The binder covered a largely nonpolar patch on the CLAVATA1 receptor kinase of Perkinsela sp. CCAP 1560/4, formed by one face of a helix and the loops beside it. The target sequence used here may be a single domain of that protein. The binder was a 64-residue minibinder that approached the patch with two helices.

Target sequence: MMFPIFLLAHEHETFGQAHEFQLFLMRKILGARQARHPLHETRLVESDMREDDVCIWRGVQCTKGIVTGIVWKQGIRSISLQTVLYEWFPPSIETIDFERLCTRDYVETRCLPGKLRHFRVVACRLRGPFDMQTLPVLLEMLDIRKNDFSGVVHLDLLPQTIQIINLSGNRFTKALVCNHRLPVALQRAYLTQSDEVMFRCICTDEKTLDARLEVGNRSQ

Starting binder: MNKYIRVFLYFVQYKLAKDPDLTREELKKYFKEVIKAYEKLAGIKLTDEEIREIEKEFDEFFKN

Backbone model:
């Protein structure tokens, strides 16, 4: 009896510190303005529920009290977020699935969680460069469709675990590929850009792109 | 600034804002606890050298 009670008290103390730390991080991703107002204005928490348990927040997935995923999809009667700060995600997160968040934020890929396996942020009006060379090393799926990302992407240092890449519907102008550096796990990469941009996918080591790379009709 | 130290320093400052009477020893205790919390959440173990570098930056940040 004494031994199990002592172990439970010790585990509770460690778990409680991790809980407070992840609550701190989750509030940080909302930004200072959103974190000061009651969370029910964002529709993450019903007005009659506790705001200090991140595992009851709408769209937050937990395993044994630890945040492992976030699924946020914005619409008229769903989550209402004005910003998301991508540098503050709890490091325990394995899945991010955002859609239509329309926050016009930037993504610093070197700040994404090291455990991240699935990163889906679709139609969120994200912009700026997207650095493929600092992706989390365990990443299996990258889907950033229908944003406003721009510039050049380098596909020569992809995580060894990557299976699916979807960059479609962005404003990238060039992708640089080395066929022999493509991970064995890669099944398909969709690279078709918006019709409004001239996009070129350039293979630096061979004349023909690897068949797993799908480039749109307007590529040169 | 080291990626880990930034996160840990912001957390310690958050604790101080909630309880301004915390001593430097108590803040250092929280700092060590948040390092362990981070290791648990991240599923990693920081090396002794990484921890020493982080603790050195903590001491420098709160020296004045």
């Amino acid at each position: 009896m004494m031994f199990p009670i002592f172990l439970l008290a010790h585990e509770h103390e460690t778990f409680g510190q991790a809980h407070e730390f992840q609550l701190f991080l989750m509030r940080k991703i909302l930004g200072a303005r959103q974190a000061r107002h009651p969370l029910h204005e964002t529709r993450l928490v019903e007005s009659d529920m506790r705001e200090d348990d991140v595992c009851i927040w709408r769209g937050v997935q937990c395993t044994k009290g630890i945040v492992t995923g976030i699924v946020w999809k914005q619409g008229i009667r769903s989550i209402s977020l004005q910003t998301v700060l991508y540098e503050w995600f709890p490091p325990s997160i394995e899945t991010i699935d955002f859609e239509r968040l329309c926050t016009r934020d930037y993504v610093e890929t070197r700040c994404l969680p090291g455990k991240l396996r699935h990163f889906r942020v679709v139609a969120c009006r994200l912009r700026g460069p997207f650095d493929m060379q600092t992706l989390p090393v365990l990443l299996e799926m990258l889907d950033i469709r229908k944003n406003d990302f721009s510039g050049v992407v380098h596909l020569d240092l992809l995580p060894q675990t990557i299976q699916i890449i979807n960059l479609s519907g962005n404003r990238f102008t060039k992708a640089l590929v080395c066929n022999h550096r493509l991970p064995v796990a890669l099944q398909r990469a969709y690279l078709t850009q918006s019709d409004e941009v001239m996009f070129r996918c350039i293979c630096t080591d061979e004349k023909t792109l690897d068949a797993r790379l799908e480039v749109g009709n307007r590529s040169q | 600034m080291n990626k880990y130290i930034r996160v840990f320093l912001y957390f310690v400052q958050y604790k101080l804002a909630k309880d301004p009477d915390l001593t430097r020893e108590e803040l250092k205790k929280y700092f060590k606890e948040v390092i362990k919390a981070y290791e648990k959440l991240a599923g990693i173990k920081l090396t002794d050298e990484e921890i020493r570098e982080i603790e050195k930056e903590f001491d420098e940040f709160f020296k004045n």

The target helix presented Gln17, Ala18, Glu20, Phe21 and Phe24, with Ile66, Trp88, Pro91 and Ser92 nearby. All structures and binding changes described here came from a computational model's assessment of each interface, and none was measured. Each mutant was made from, and compared with, the best design up to that point, called the reference. Mutations always refer to binder residues.

The Glu33→Lys mutant had lower predicted affinity than the reference. Glu33, on the binder's second helix, had packed against target Gln17 and hydrogen-bonded to it. Lysine kept the packing but lost the bond, suggesting that a carboxylate was the better partner for this amide.

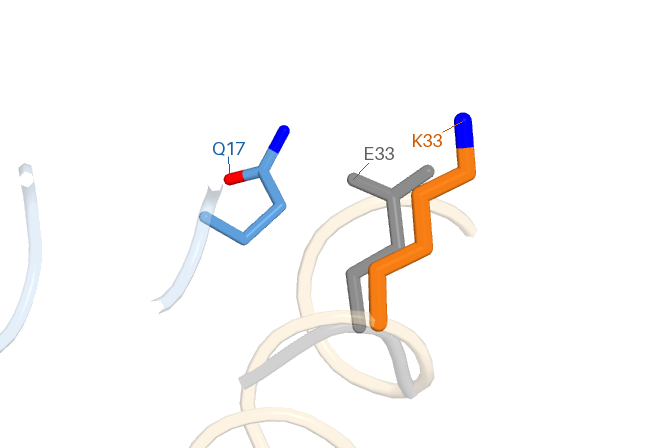
Glu33→Lys beside target Gln17, with the old side chain in gray, the new one in orange and the target in blue. The close-ups each come from a single predicted structure, whose polar contacts are dashed; only those that persist from model to model count as bonds in the text.

Incorporating Lys3→Glu and Ala37→Tyr was expected to reduce affinity sharply. Ala37, on the second helix, had sat against target Ala18 and Phe21, whereas tyrosine packed on Gln17 instead, perhaps because the original space was too small for a ring. Position 3, in the binder's opening loop, only grazed the target before and after. Neither mutation was tested alone.

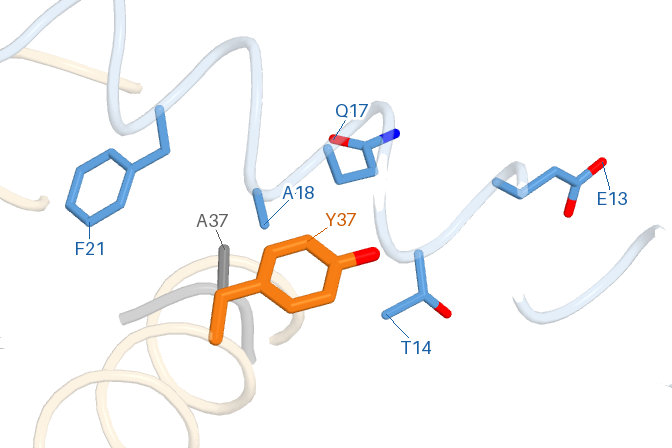
Ala37→Tyr with target Gln17, Ala18 and Phe21.

The model indicated that Lys15→Gln with Leu41→Arg greatly weakened the interface. The mutant could not be placed reliably, so only the old contacts offered clues. Lys15, on the first helix, had formed a salt bridge with target Glu20, and Leu41, on the second, had nestled among target Phe21, Ile66, Pro91 and Ser92. Removing a charge pair and putting a charge into a mostly nonpolar pocket could both have been costly.

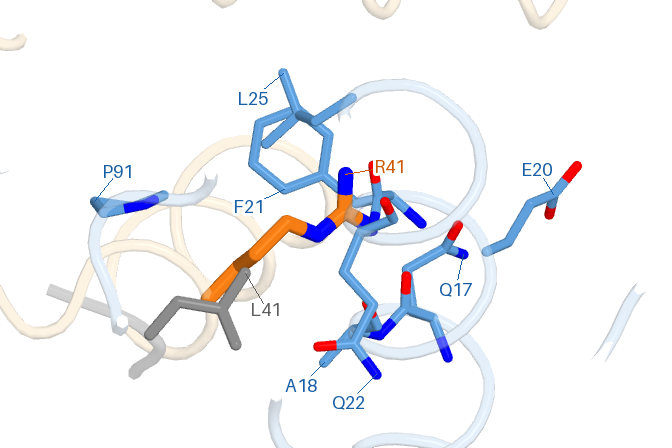
Leu41→Arg laid onto the earlier design's pose, near target Phe21, Gln22 and Pro91.

Tyr14→Gln with Leu41→Phe was predicted to make a much looser binder. Tyr14, on the first helix, had lain against target Glu20 and Phe24, while glutamine made no lasting contact. Phe41 kept target Phe21 and Pro91 but traded Ile66 and Ser92 for Ala18 and Gln22. The binder shifted, losing the Lys15 salt bridge and bringing its Arg6 near the like-charged target Lys28.

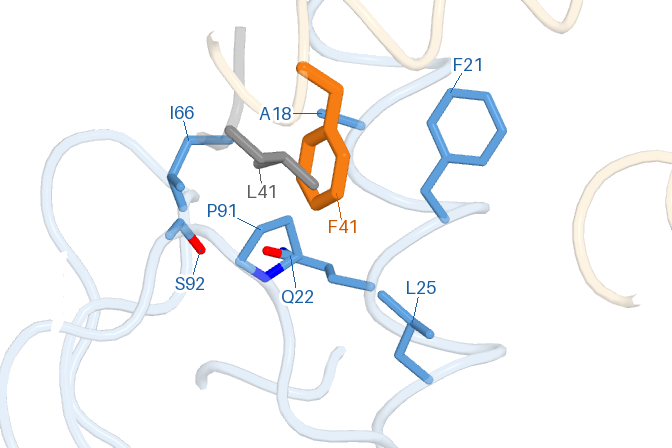
Leu41→Phe among target Ala18, Phe21, Gln22, Ile66, Pro91 and Ser92.

For Ala42→Gln, computed affinity was far below that of the reference. Ala42, on the second helix, had rested its methyl group on target Pro91. With glutamine the model found no dependable arrangement of the complex, which suggested that a longer, polar side chain fitted poorly against the proline ring.

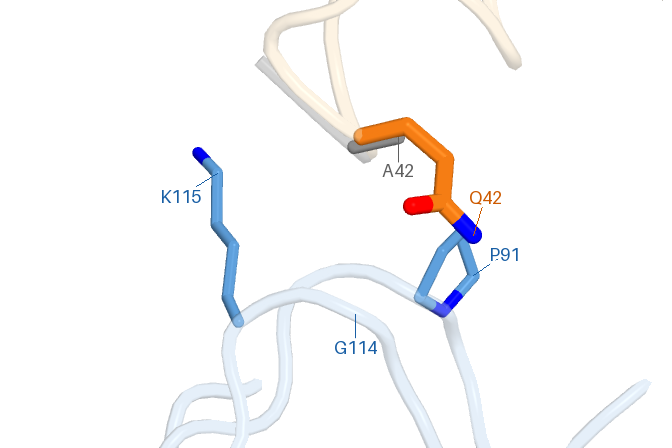
Ala42→Gln near target Pro91, Gly114 and Lys115.

Introducing Lys15→Glu and Glu33→Asp was expected to cause a large drop in affinity. Glu15 no longer engaged target Glu20, whose charge it now shared, and the shorter Asp33 scarcely reached target Gln17. Two polar links were thus lost together. The binder also moved, and its Phe11 came away from target Glu20.

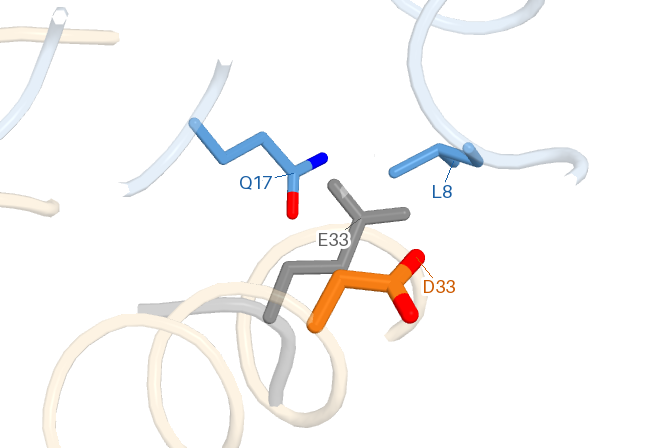
Glu33→Asp with target Leu8 and Gln17.

According to the model, Tyr14→Asp with Thr47→Ser strengthened the interface, and this mutant became the reference. Asp14 still touched target Phe24 but no longer Glu20, while loop position 47 had no stable target contact in either form. Elsewhere, binder Lys3 gained a hydrogen bond to the backbone of target Leu112, Tyr4 packed on target Pro91, and Phe8 met target Phe21. Binder Tyr38 left Phe21, and Lys15 lost its packing on Glu20 but kept the salt bridge. The benefit may have come from this resettling, although it could not be assigned to either mutation.

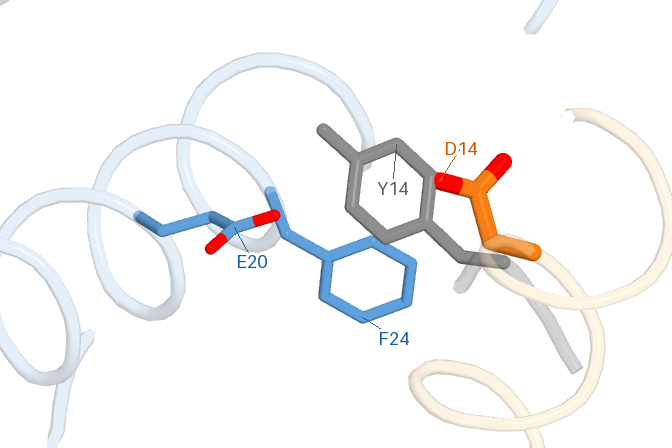
Tyr14→Asp with target Glu20 and Phe24.

Asp14→Ile was predicted to loosen binding considerably. Isoleucine left target Phe24 for Ile5, near the start of the target chain. Binder Val7 and Tyr10 picked up Phe24, but Tyr10 lost target Trp88, and both the Lys15 salt bridge and the Glu33 hydrogen bond disappeared. The new nonpolar contact seemed to come at the expense of more useful ones.

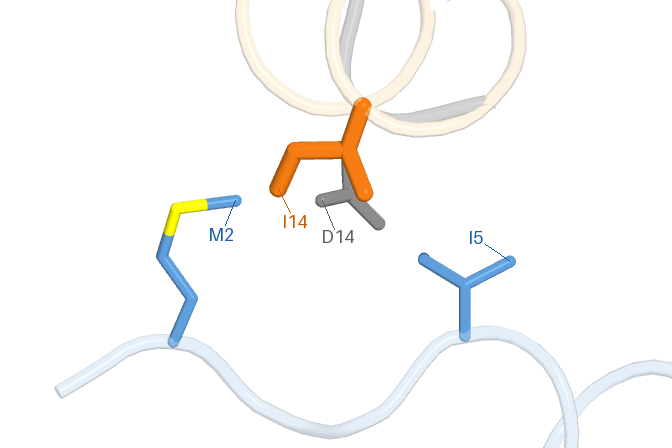
Asp14→Ile near target Met2 and Ile5, with the old binder laid onto the new pose.

The Val7→Ala mutant had higher predicted affinity and took over as the reference, retaining Asp14 and Ser47. At this first-helix position, alanine packed on target Phe21 and Trp88 just as valine had, while binder Glu33 stopped packing on target Gln17. The contacts did not explain the gain, though alanine is smaller and suits helices better than a branched valine does.

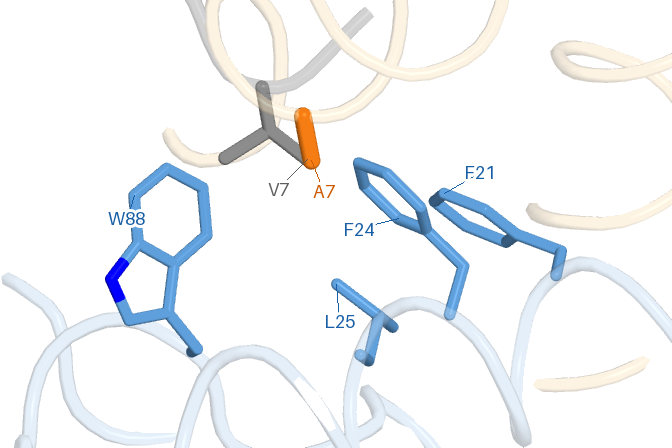
Val7→Ala among target Phe21, Phe24, Leu25 and Trp88.

Incorporating Lys15→Phe was expected to cut affinity substantially. The salt bridge to target Glu20 vanished, and the ring found no consistent partner. New contacts from binder Tyr30 to target Gln17, and from binder Leu41 to target Gln22, did not compensate. As a single mutation, this gave the clearest evidence for the value of a positive charge here.

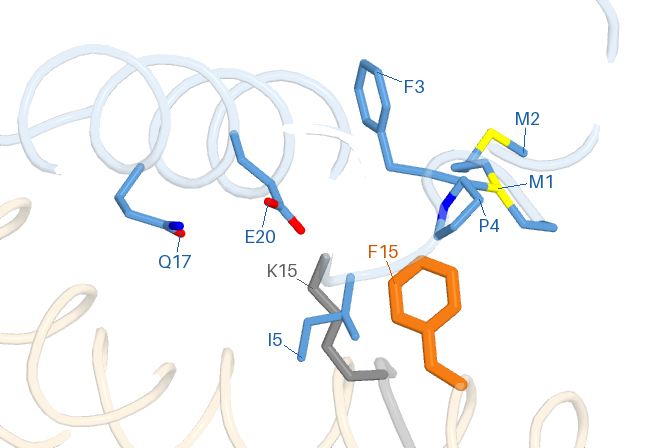
Lys15→Phe with target Gln17, Glu20 and the first residues of the target chain.

In the model, Tyr4→Phe with Lys40→Pro severely weakened the interface. Tyr4, in the opening loop, had hydrogen-bonded to the backbone of target Phe89. Phenylalanine, lacking the hydroxyl, lost that bond while keeping target Pro91 and adding Phe21. Lys40 had packed on target Phe15 and Ala18, and proline gave up both and may have distorted the second helix. The binder shifted, and the two effects could not be separated.

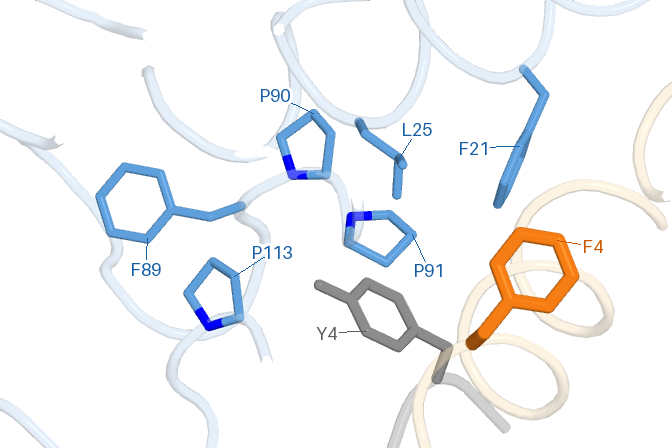
Tyr4→Phe with target Phe21, Phe89 and Pro91.

Tyr30→Glu was predicted to leave the binder neither tighter nor looser, and the reference was kept. Tyr30, on the second helix, had no persistent target contact, and glutamate only brushed target Gln17, on which binder Glu33 packed again. The position appeared to lie at the margin of the interface.

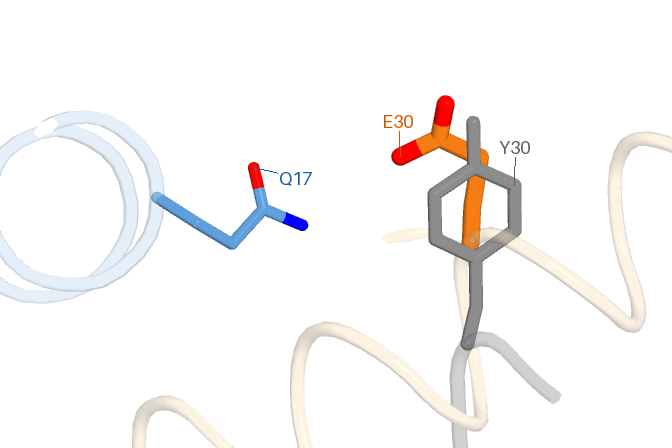
Tyr30→Glu near target Gln17.

With Ala7→Ile, modelled affinity fell below that of the reference. Isoleucine touched the same target residues, Phe21 and Trp88. Binder Lys3 gained a hydrogen bond to the backbone of target Cys111, but Tyr4 lost its bond to target Phe89. Since alanine had also outperformed valine, branched bulk probably hindered the fit against these rings.

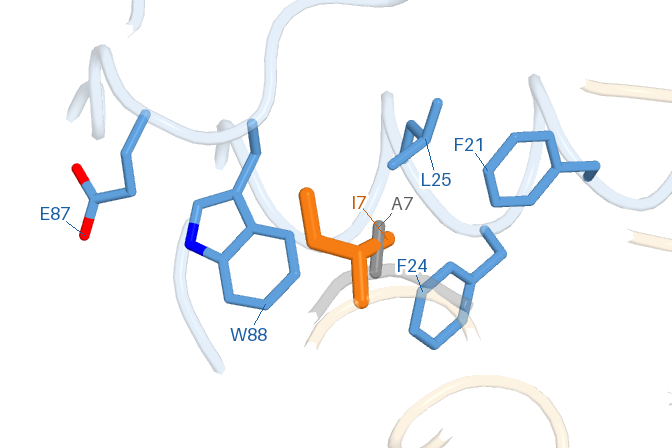
Ala7→Ile among target Phe21, Phe24 and Trp88.

Combining Leu41→Val and Ala42→Leu was expected to lower affinity steeply. Of the leucine's target partners, Ala18, Ile66, Pro91 and Ser92, the shorter Val41 kept only Ile66. Leu42 left target Pro91 for Ser92 and made a backbone hydrogen bond to target Lys115. Moving the bulk one position along thus left neither residue on Pro91, a plausible cause of the decline.

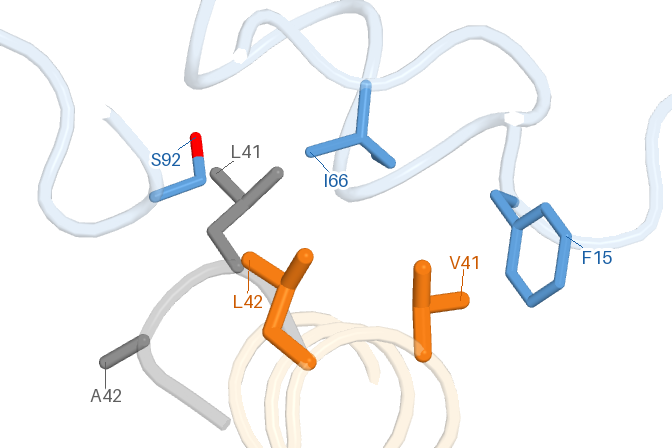
Leu41→Val and Ala42→Leu near target Phe15, Ile66 and Ser92, with the old binder laid onto the new pose.

The model showed a much weaker interface for Tyr4→Glu with Ala42→Gly. Glu4 still lay against target Pro91 but lacked the tyrosine's hydrogen bond to target Phe89. Gly42, without a methyl group, lost Pro91 and only skimmed target Lys115. Glycine also tends to destabilize helices, though either mutation could have driven the result.

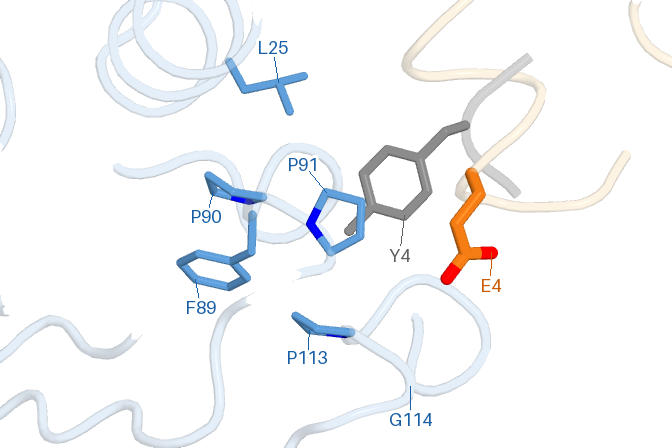
Tyr4→Glu with target Phe89, Pro90 and Pro91.

Ala42→Tyr was predicted to give a far looser binder. The ring left target Pro91 for Ile66 and Ser92, and the residue made a backbone hydrogen bond to target Lys115. The binder moved, pulling Leu41 off Pro91 and breaking the bond from Tyr4 to target Phe89. As with glutamine, the side chain appeared too large for the place alanine had occupied.

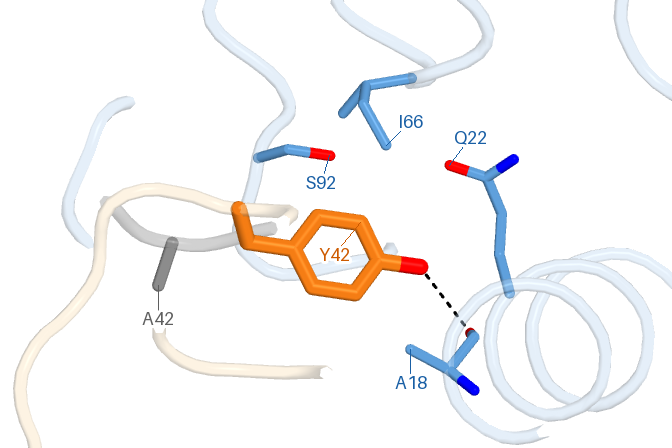
Ala42→Tyr near target Ile66 and Ser92, with the old binder laid onto the new pose.

The Tyr4→Lys mutant had lower computed affinity than the reference. Lysine preserved neither the hydrogen bond to target Phe89 nor the packing on target Pro91, and binder Ala7 lost target Trp88. Tyrosine probably suited this spot because it offered both a flat ring for the proline and a hydroxyl for the backbone.

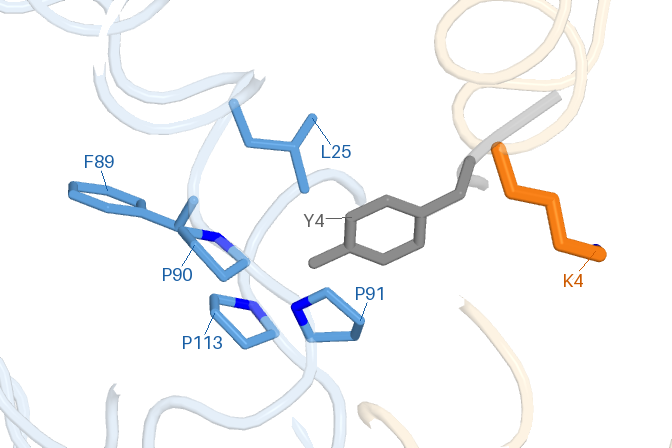
Tyr4→Lys near target Phe89, Pro90 and Pro91.

The best design overall carried Val7→Ala, Tyr14→Asp and Thr47→Ser. Its interface was modelled with confidence, and it was predicted to bind far better than the starting design.

Final binder: MNKYIRAFLYFVQDKLAKDPDLTREELKKYFKEVIKAYEKLAGIKLSDEEIREIEKEFDEFFKN

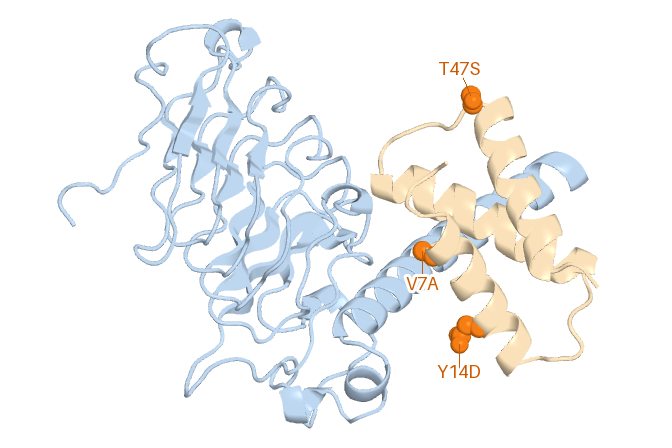
The final complex, with the target in pale blue, the binder in pale orange and the side chains that differ from the start as orange spheres.

The predictions favored a nonpolar core around target Phe21, supplied by binder Ala7, Phe8, Phe11, Val34 and Ala37, with Tyr10 covering target Phe24 and Trp88. Binder Tyr4, Tyr38, Leu41 and Ala42 gathered around target Pro91. Several of these residues were never varied, so their roles rested on contacts alone. Alanine was preferred at positions 7 and 42 and, on the evidence of paired mutations only, alanine at 37 and leucine at 41.

Around that core, the predictions favored lysine at binder position 15 for target Glu20, tyrosine at 4 for the backbone of target Phe89, and glutamate over lysine at 33. Aspartate did better than isoleucine at 14, while position 30 accepted tyrosine or glutamate. They argued against enlarging the small residues that faced the target, removing the positive charge opposite Glu20, and trading the established contacts with Pro91 and Phe89 for new ones nearby.